An antibody Fv against a Ycf48/Hcf136-like protein

We start with an antibody Fv, modelled with loops from both chains resting on its target, a photosystem II assembly factor Ycf48/Hcf136-like domain-containing protein from a Poribacteria bacterium.

Target sequence: MRSREGETWHALTDTDGCPLLMDQIATDGSTFYGVCASGVYQVDNRTNTWKQIAPEIPYTVTSLAVDRNTLYVGTKHNGIFRFQRNN

Starting design: VH: QVQLQQPGAELVKPGASVKLSCKASGYTFTKRAMNWVKQRPGQGLEWIGNVLTGNGQTNYNEKFKNKATLTVDTSSSTAYMQLSSLTSDDSAFYYCVRGLIKPEHYWGQGTLVTVSA VL: EIVMTQAAPSVPVTPGESVSISCRSSKSLVDSKGNTYLNWFLQRPGQSPQLLIYRGSNRASGVPDRFSGSGSETAFTLRTSRVEAEDVGVYYCMQFDEPPETFGSGTKLELK

Predicted starting complex, target first:
């Protein structure tokens, strides 16, 4: 995910300053959630960075959804993984 | 830097079991899964299975379901694979691999298991 | 399970030439969104395999740009231009479209 700052676009980074390329992104209206190779992340709105909330899912991820406090990560052949969001 | 340390060799008798180790360093062990891959000398590669290191959940190739048991010890950041009822067909290199289907890959050096009477 | 076929067990080359290595799958590895579920690995003599190309065409970090991957559906090609001595080894394709992940039998690149 990228944001515009002035006239420049750049990727959001994790807390260590590393850009993350998300495979799937979802929103609940208040923030964004992402899943990538290294795990599941939530944007910390105070710092505008990806904060990791779950470890690697070692399967092919096909979808990401959020409902209330639960994140759902769908996989091609290994079912659905559930994670609680950070508040 | 990420490293996966495996012992170089194991010599075992037919019918016995062996437990192979893979000690991880350079990353948070419980945030990444661990895969295991078999390679017989001069032969191709076979995926054995993986383990979610944070909770111990496993997924196996059906061919290895009754041969291999994958476990973890999070306190030592070590993944294990136990091979049971060893036969000459089990003589091979065995690799631990982080990220097999992901863009970042790290392979251990492999352990050569030799099953000999 | 998906069968991966590398028809050529070895390919002799002269340093500086280009070479292509083929891999076929028994089933399409490309989904309706265009994602390709195929990786290429190189195993140099005495070493563990290393990732060269992920998802059909993306070079892994640190891989020289003389390596490229292409193909679609069931037919895939790894190409390396201007072959160097360090390119000697066995090249494997691997599918991860559906479990169990499966590898081709390997193609050995040999200098003449």
């Amino acid at each position: 995910m990228r944001s515009r700052e002035g006239e420049t676009w750049h990727a959001l980074t994790d807390t260590d300053g590393c850009p993350l390329l998300m495979d799937q992104i979802a929103t609940d209206g208040s923030t964004f959630y992402g899943v990538c190779a290294s795990g599941v992340y939530q944007v910390d709105n105070r710092t505008n960075t990806w904060k990791q909330i779950a470890p690697e899912i070692p399967y092919t991820v096909t979808s990401l959804a959020v409902d209330r406090n639960t994140l759902y990560v769908g996989t091609k052949h290994n079912g659905i993984f559930r994670f609680q969001r950070n508040n | 830097q990420v490293q996966l340390q495996q012992p170089g060799a194991e010599l075992v008798k037919p019918g016995a079991s062996v437990k192979l180790s893979c000690k991880a360093s350079g990353y948070t062990f419980t945030k990444r899964a661990m895969n295991w891959v078999k390679q017989r000398p001069g032969q191709g590669l076979e995926w054995i299975g993986n383990v979610l290191t944070g909770n111990g959940q496993t997924n196996y190739n059906e061919k290895f379901k009754n041969k291999a048991t994958l476990t973890v010890d999070t306190s030592s950041s070590t993944a294990y694979m136990q091979l049971s009822s060893l036969t000459s067909d089990d003589s091979a290199f065995y690799y631990c691999v982080r990220g097999l289907i992901k863009p970042e890959h790290y392979w251990g050096q492999g352990t050569l298991v030799t099953v000999s009477a | 399970e998906i069968v991966m076929t590398q028809a050529a067990p070895s390919v002799p080359v002269t340093p500086g030439e280009s070479v292509s290595i083929s891999c076929r799958s028994s089933k399409s590895l490309v989904d309706s969104k265009g994602n390709t579920y195929l990786n290429w690995f190189l195993q140099r003599p005495g070493q563990s395999p290393q990732l060269l190309i992920y998802r059909g065409s993306n070079r892994a970090s640190g891989v020289p740009d003389r390596f490229s991957g292409s193909g679609s559906e069931t037919a895939f090609t790894l190409r390396t231009s201007r072959v160097e001595a360090e390119d000697v080894g066995v090249y494997y394709c691997m599918q991860f479209d559906e479990p169990p992940e499966t590898f081709g039998s390997g193609t050995k690149l040999e200098l003449k």

Every structure here is computed, and every effect on binding is judged from those models rather than measured. H: and L: mark the binder's heavy and light chains, each numbered sequentially, and residues without a prefix are the target's.

The heavy chain lies along the target loop from Pro55 to Tyr59 and reaches Ala37 and Ser38. The light chain meets Asp23, Thr60, Lys76 and His77. We compare each candidate with the best design so far, the reference.

Candidate 1 pairs H:R32K with H:A33V in CDR-H1. H:Arg32 rests against Ser38 and Glu56, while H:Ala33 touches Pro58 and hydrogen-bonds to Glu56 through its backbone. The variant probably binds much less strongly. No reliable pose emerges. Lysine keeps the charge but loses arginine's flat guanidinium, and valine may crowd the backbone bond; either could be responsible.

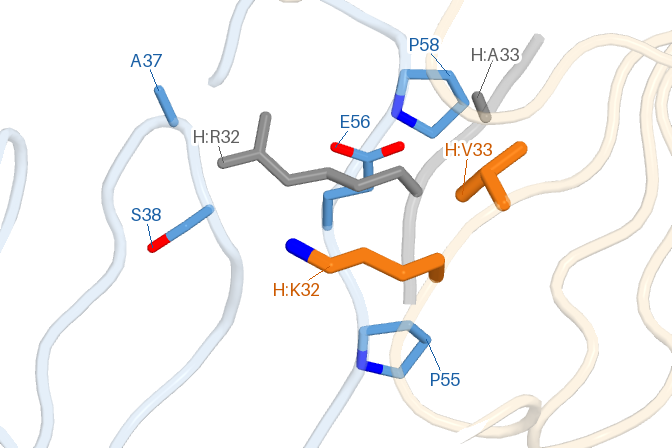
H:R32K and H:A33V near Ser38, Glu56 and Pro58, with old side chains gray, new ones orange and target residues blue. Dashes in these pictures mark polar contacts in a single prediction; some don't hold up in repeat predictions, and the text doesn't count them.

Candidate 2 makes L:P99Y in CDR-L3, where the proline sits against His77. With tyrosine in place, predicted binding falls sharply, and the placement is uncertain. Proline's compact, rigid ring may shape this loop in a way tyrosine cannot.

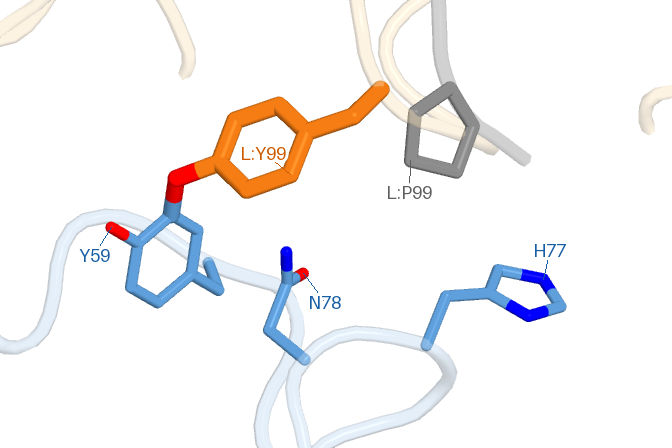
L:P99Y with Tyr59, His77 and Asn78.

Candidate 3 combines H:R32K, beside Ser38 and Glu56, with H:E104R, at a CDR-H3 glutamate that has no lasting target contact. Predicted affinity shows a steep decline from the reference, with no dependable pose. Suspicion falls on the recurring lysine, though it has not been tried alone.

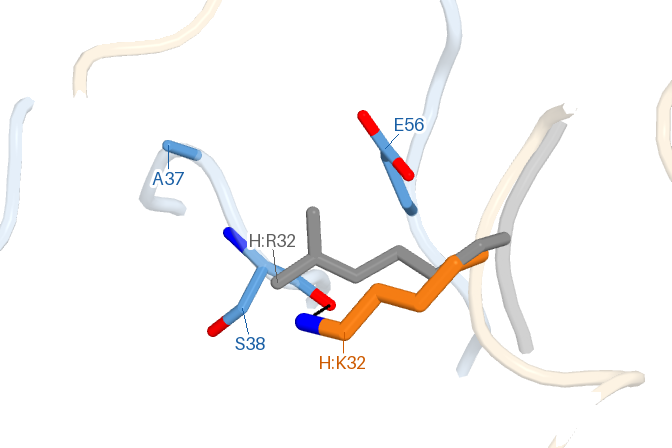
H:R32K with Ala37, Ser38 and Glu56.

Candidate 4 brings L:Y37V and L:R55F. L:Tyr37 leans on Thr60, and L:Arg55 forms a salt bridge with Asp23. Note that the pair is predicted to weaken affinity greatly. The model cannot settle the complex. Phenylalanine offers an aspartate no charge partner, but the shortened side chain at L:37 could also matter.

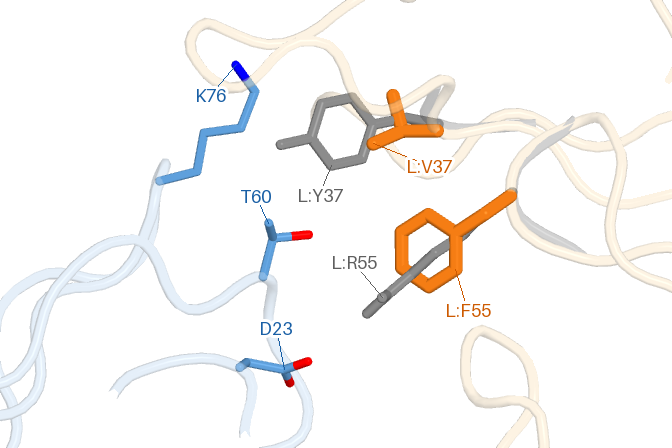
L:Y37V and L:R55F laid onto the reference pose, with Asp23, Thr60 and Lys76.

Candidate 5 is L:D97L. The aspartate makes a salt bridge with Lys76, and its backbone hydrogen-bonds to His77. This binder should hold the target far less avidly than the reference. We get no trustworthy pose, plausibly because leucine, though similar in shape, cannot pair with the lysine's charge.

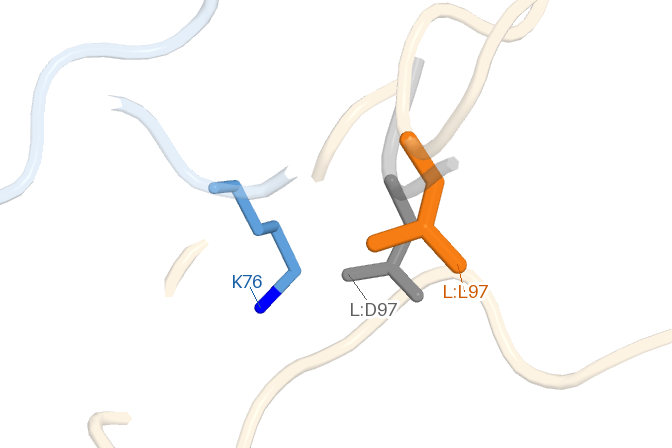
L:D97L with Lys76.

Candidate 6 makes H:G99L, at a CDR-H3 glycine that only grazes Glu56. The modelled interface is plausibly much less stable, and its geometry is unresolved. So light a contact explains little; perhaps leucine has no room, or the loop needs glycine's backbone freedom.

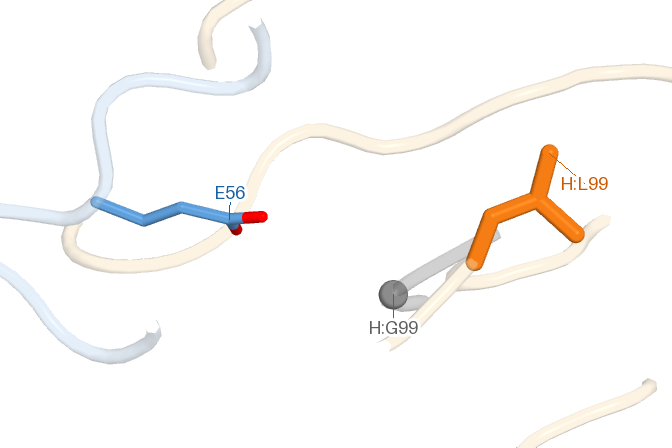
H:G99L laid onto the reference pose, with Glu56.

Candidate 7 joins H:A33V, at the alanine meeting Glu56 and Pro58, to L:P99G, at the proline against His77. The variant probably binds far more weakly. Again there is no convincing pose. Valine may crowd one contact while glycine loosens the other, and we cannot separate the effects.

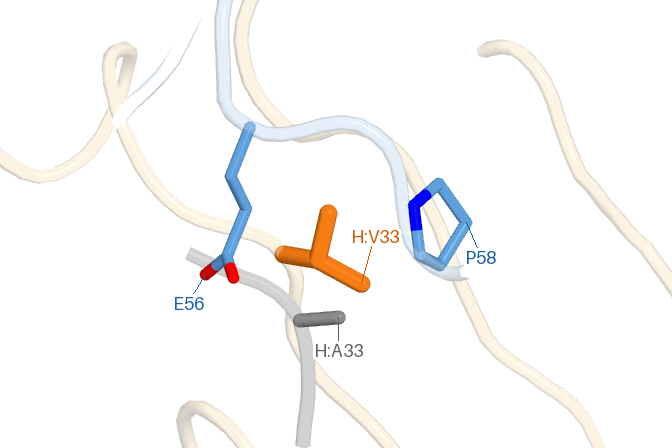
H:A33V with Glu56 and Pro58.

Candidate 8 takes H:E104R alone, replacing the glutamate that lacks a steady contact. With it in place, predicted binding rises, and this becomes the reference. H:Arg104 hydrogen-bonds to the backbone of Asp16 and touches Cys18. H:Arg32 and H:Arg98 also gain salt bridges to Asp16, and H:Asn50 a hydrogen bond to Tyr59. Reversing the charge likely lets this acidic loop approach. The result also points to H:R32K as the trouble in candidate 3.

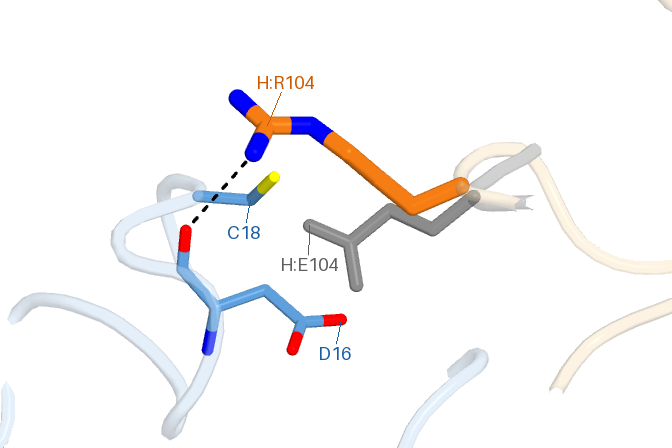
H:E104R with Asp16 and Cys18.

Candidate 9 carries H:N50G, H:L52P and H:P103F. The old residues respectively hydrogen-bond to Tyr59, lie against Pro58 and touch Ala37. Expected affinity drops well below the reference. H:Gly50 and H:Phe103 make no lasting contact, H:Pro52 merely brushes Pro58, and H:Ile101 leaves Pro58. H:Lys31 picks up Pro55, apparently too little to offset the thinner coverage of this loop.

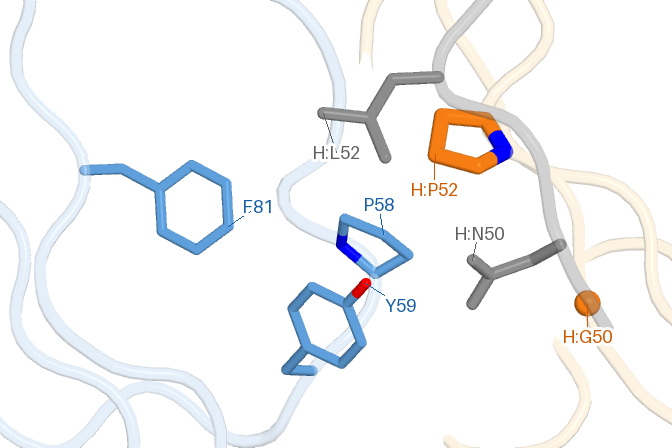
H:L52P and H:N50G with Pro58, Tyr59 and Phe81.

Candidate 10 pairs H:R98S with H:P103H, replacing a salt-bridge partner of Asp16 and the proline against Ala37. Together they are predicted to weaken affinity severely. No firm pose results. Serine cannot supply the charge, and histidine may reshape CDR-H3; either would be a reasonable cause.

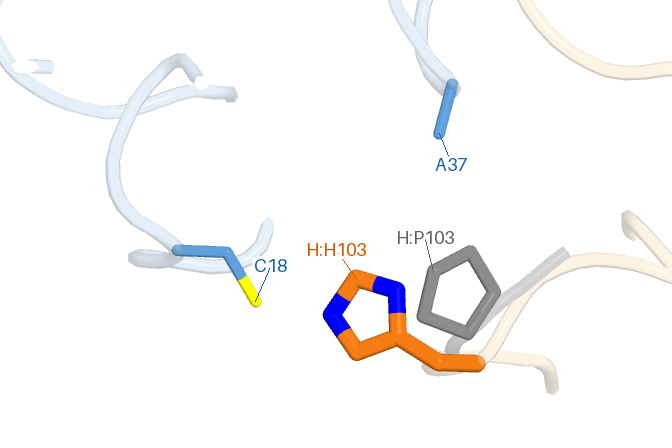
H:P103H laid onto the reference pose, with Cys18 and Ala37.

Candidate 11 makes L:Y37D and L:F96W. The tyrosine rests on Thr60, which the phenylalanine only skims. This binder should hold the target more avidly, and both mutations join the reference. L:Asp37 just reaches Lys76, and L:Trp96 still skims Thr60. H:Lys102 trades a hydrogen bond to Tyr59's backbone for one to Ala37's, and H:Ile101 loses Pro58. An acid near Lys76 may help, but these contacts do not clearly explain the gain.

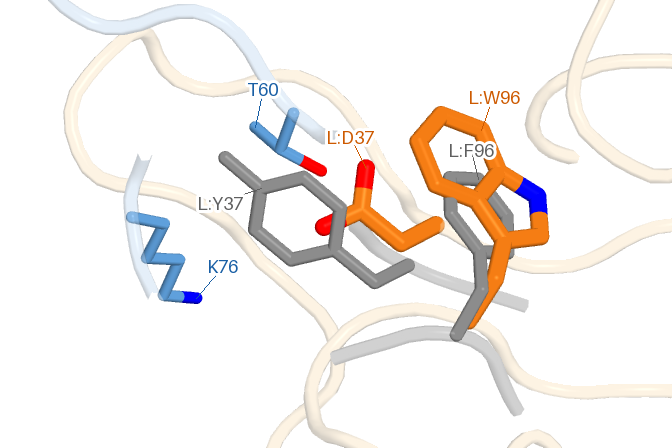
L:Y37D and L:F96W with Thr60 and Lys76.

Candidate 12 combines L:D97V and L:P99L. The aspartate now makes backbone hydrogen bonds to Lys76 and His77 alongside its salt bridge, and the proline touches His77. The predicted interface is far less stable, with no assured placement. Losing either the charge or the ring could account for this, as candidates 5 and 2 suggest.

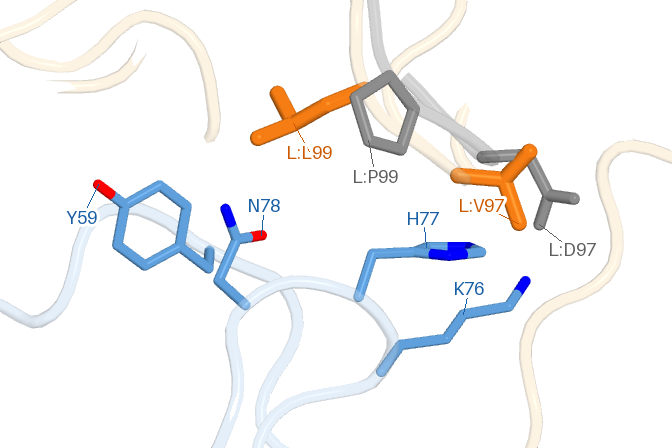
L:D97V and L:P99L laid onto the reference pose, with Tyr59, Lys76, His77 and Asn78.

Candidate 13 brings H:R32T, H:R98H and L:D31S. H:Arg32 now forms salt bridges with Asp14, Asp16 and Glu56, H:Arg98 pairs with Asp16, and L:Asp31 grazes Lys76. The variant probably binds much less strongly. Its pose is undetermined. Stripping positive charge from opposite the acidic patch is the likeliest cause, though no mutation is isolated.

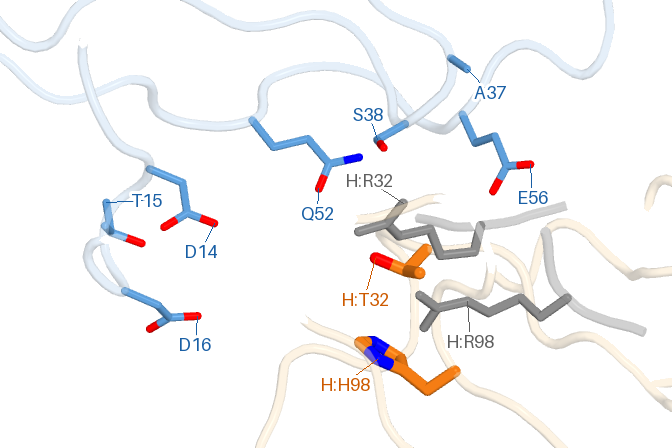
H:R32T and H:R98H with Asp14, Asp16, Ser38 and Glu56.

Candidate 14 is L:D97E, lengthening the acid that engages Lys76 and His77. With glutamate in place, predicted binding falls steeply. The salt bridge and the bond to His77 survive, and L:Asp37 gains a bridge to Lys76. But the backbone bond to Lys76 goes, H:Arg32 loses its bridge to Glu56, and H:Arg104 no longer nestles against Asp16. The extra methylene may shift the whole fit, so charge alone seems insufficient.

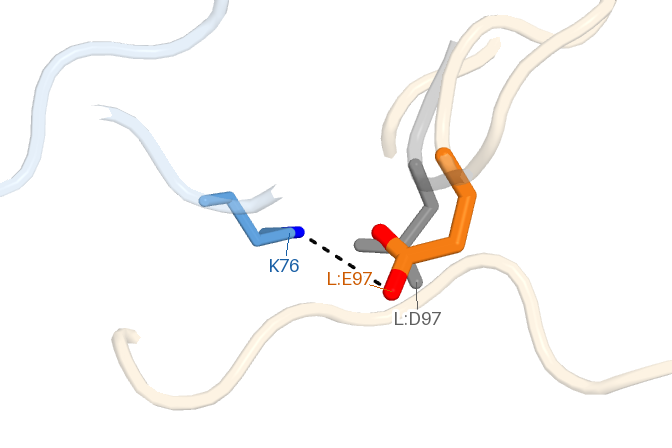
L:D97E with Lys76.

Candidate 15 makes H:K102E. This lysine hydrogen-bonds to the backbones of Ala37 and Ile57 and lies against Glu56. Predicted affinity declines sharply from the reference, and no credible pose remains. Glutamate cannot donate hydrogen bonds to backbone carbonyls, and it probably repels Glu56.

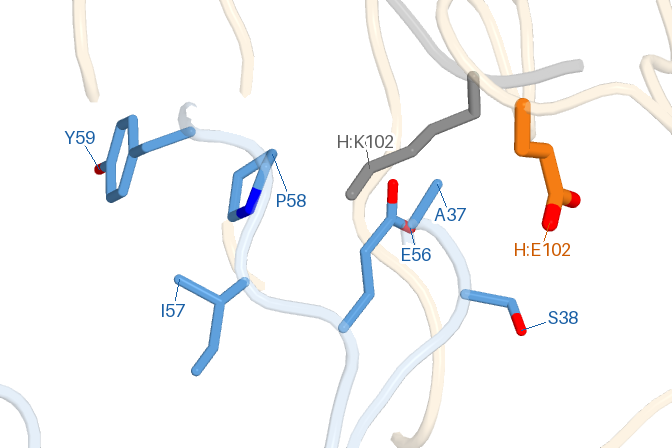
H:K102E with Ala37, Glu56 and Ile57.

Candidate 16 carries H:K31R, H:L52M and H:R104K. H:Lys31 bonds to Glu56 backbone to backbone, H:Leu52 covers Pro58, Tyr59 and Phe81, and H:Arg104 touches Cys18 and hydrogen-bonds to Asp16. The set is predicted to improve affinity, and it becomes the reference. H:Arg31 keeps the backbone bond, H:Met52 keeps Pro58 and Phe81, and H:Lys104 simply rests on Asp16. Each preserves its position's charge or hydrophobicity, but the contacts do not reveal why the set gains.

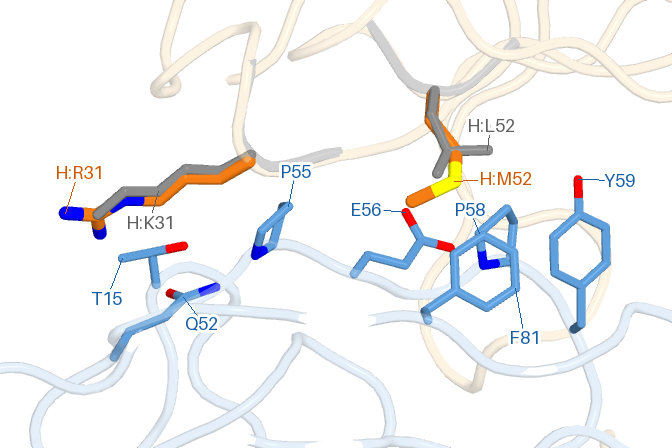
H:K31R and H:L52M with Glu56, Pro58, Tyr59 and Phe81.

Candidate 17 pairs H:R32L with H:A33H. The arginine bridges to Asp14 and Asp16, and the alanine meets Glu56 and Pro58. This binder should hold the target far less avidly, and the model finds no secure pose. Leucine forfeits the salt bridges, and histidine may be too bulky; we cannot apportion the loss.

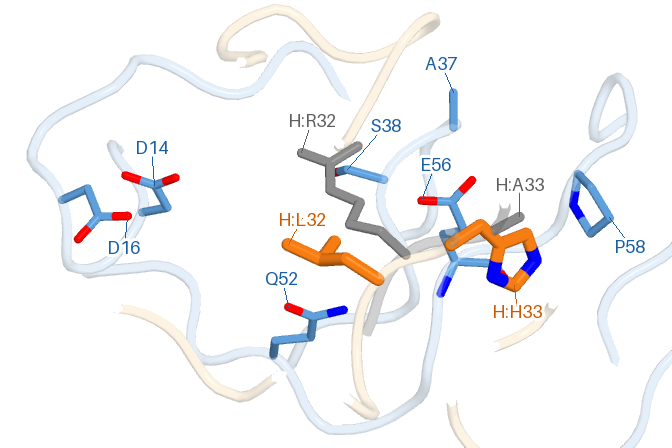
H:R32L and H:A33H with Asp14, Asp16, Glu56 and Pro58.

The best design is therefore candidate 16, carrying H:K31R, H:L52M, H:E104K, L:Y37D and L:F96W relative to the start. Its interface is modelled with confidence, and it is predicted to bind far better than the starting design.

Final design: VH: QVQLQQPGAELVKPGASVKLSCKASGYTFTRRAMNWVKQRPGQGLEWIGNVMTGNGQTNYNEKFKNKATLTVDTSSSTAYMQLSSLTSDDSAFYYCVRGLIKPKHYWGQGTLVTVSA VL: EIVMTQAAPSVPVTPGESVSISCRSSKSLVDSKGNTDLNWFLQRPGQSPQLLIYRGSNRASGVPDRFSGSGSETAFTLRTSRVEAEDVGVYYCMQWDEPPETFGSGTKLELK

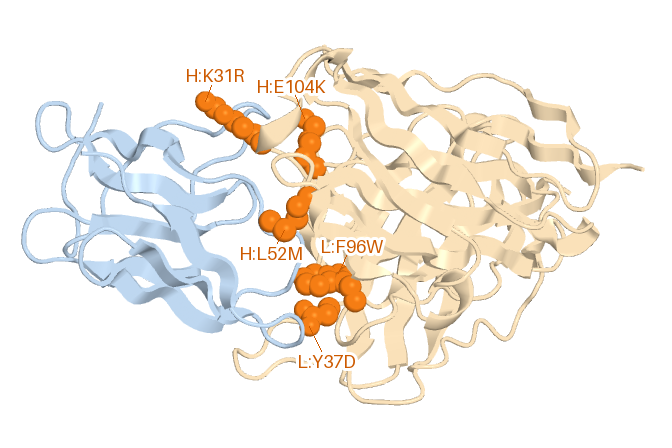
The final complex, with the target pale blue, the binder pale orange and side chains that differ from the start as orange spheres.

So what does this target want? The predictions favor positive charge facing Asp14, Asp16 and Glu56: arginine at H:32 and H:98, lysine at H:102, and lysine or arginine at H:104. Along Glu56 to Tyr59, they favor backbone bonds from H:31 and a small H:Ala33, a hydrogen bond from H:Asn50, and hydrophobic cover from H:Met52 and H:Ile101. At Lys76 and His77, they favor a short acid, L:Asp97, near L:Pro99.

They argue against acids at H:102 or H:104, bulk at H:Gly99 or L:Pro99, and even a conservative lengthening of L:Asp97. The cases for keeping H:Arg32, H:Ala33, H:Asn50, H:Arg98 and H:Pro103 are less certain, because those residues only ever change alongside others.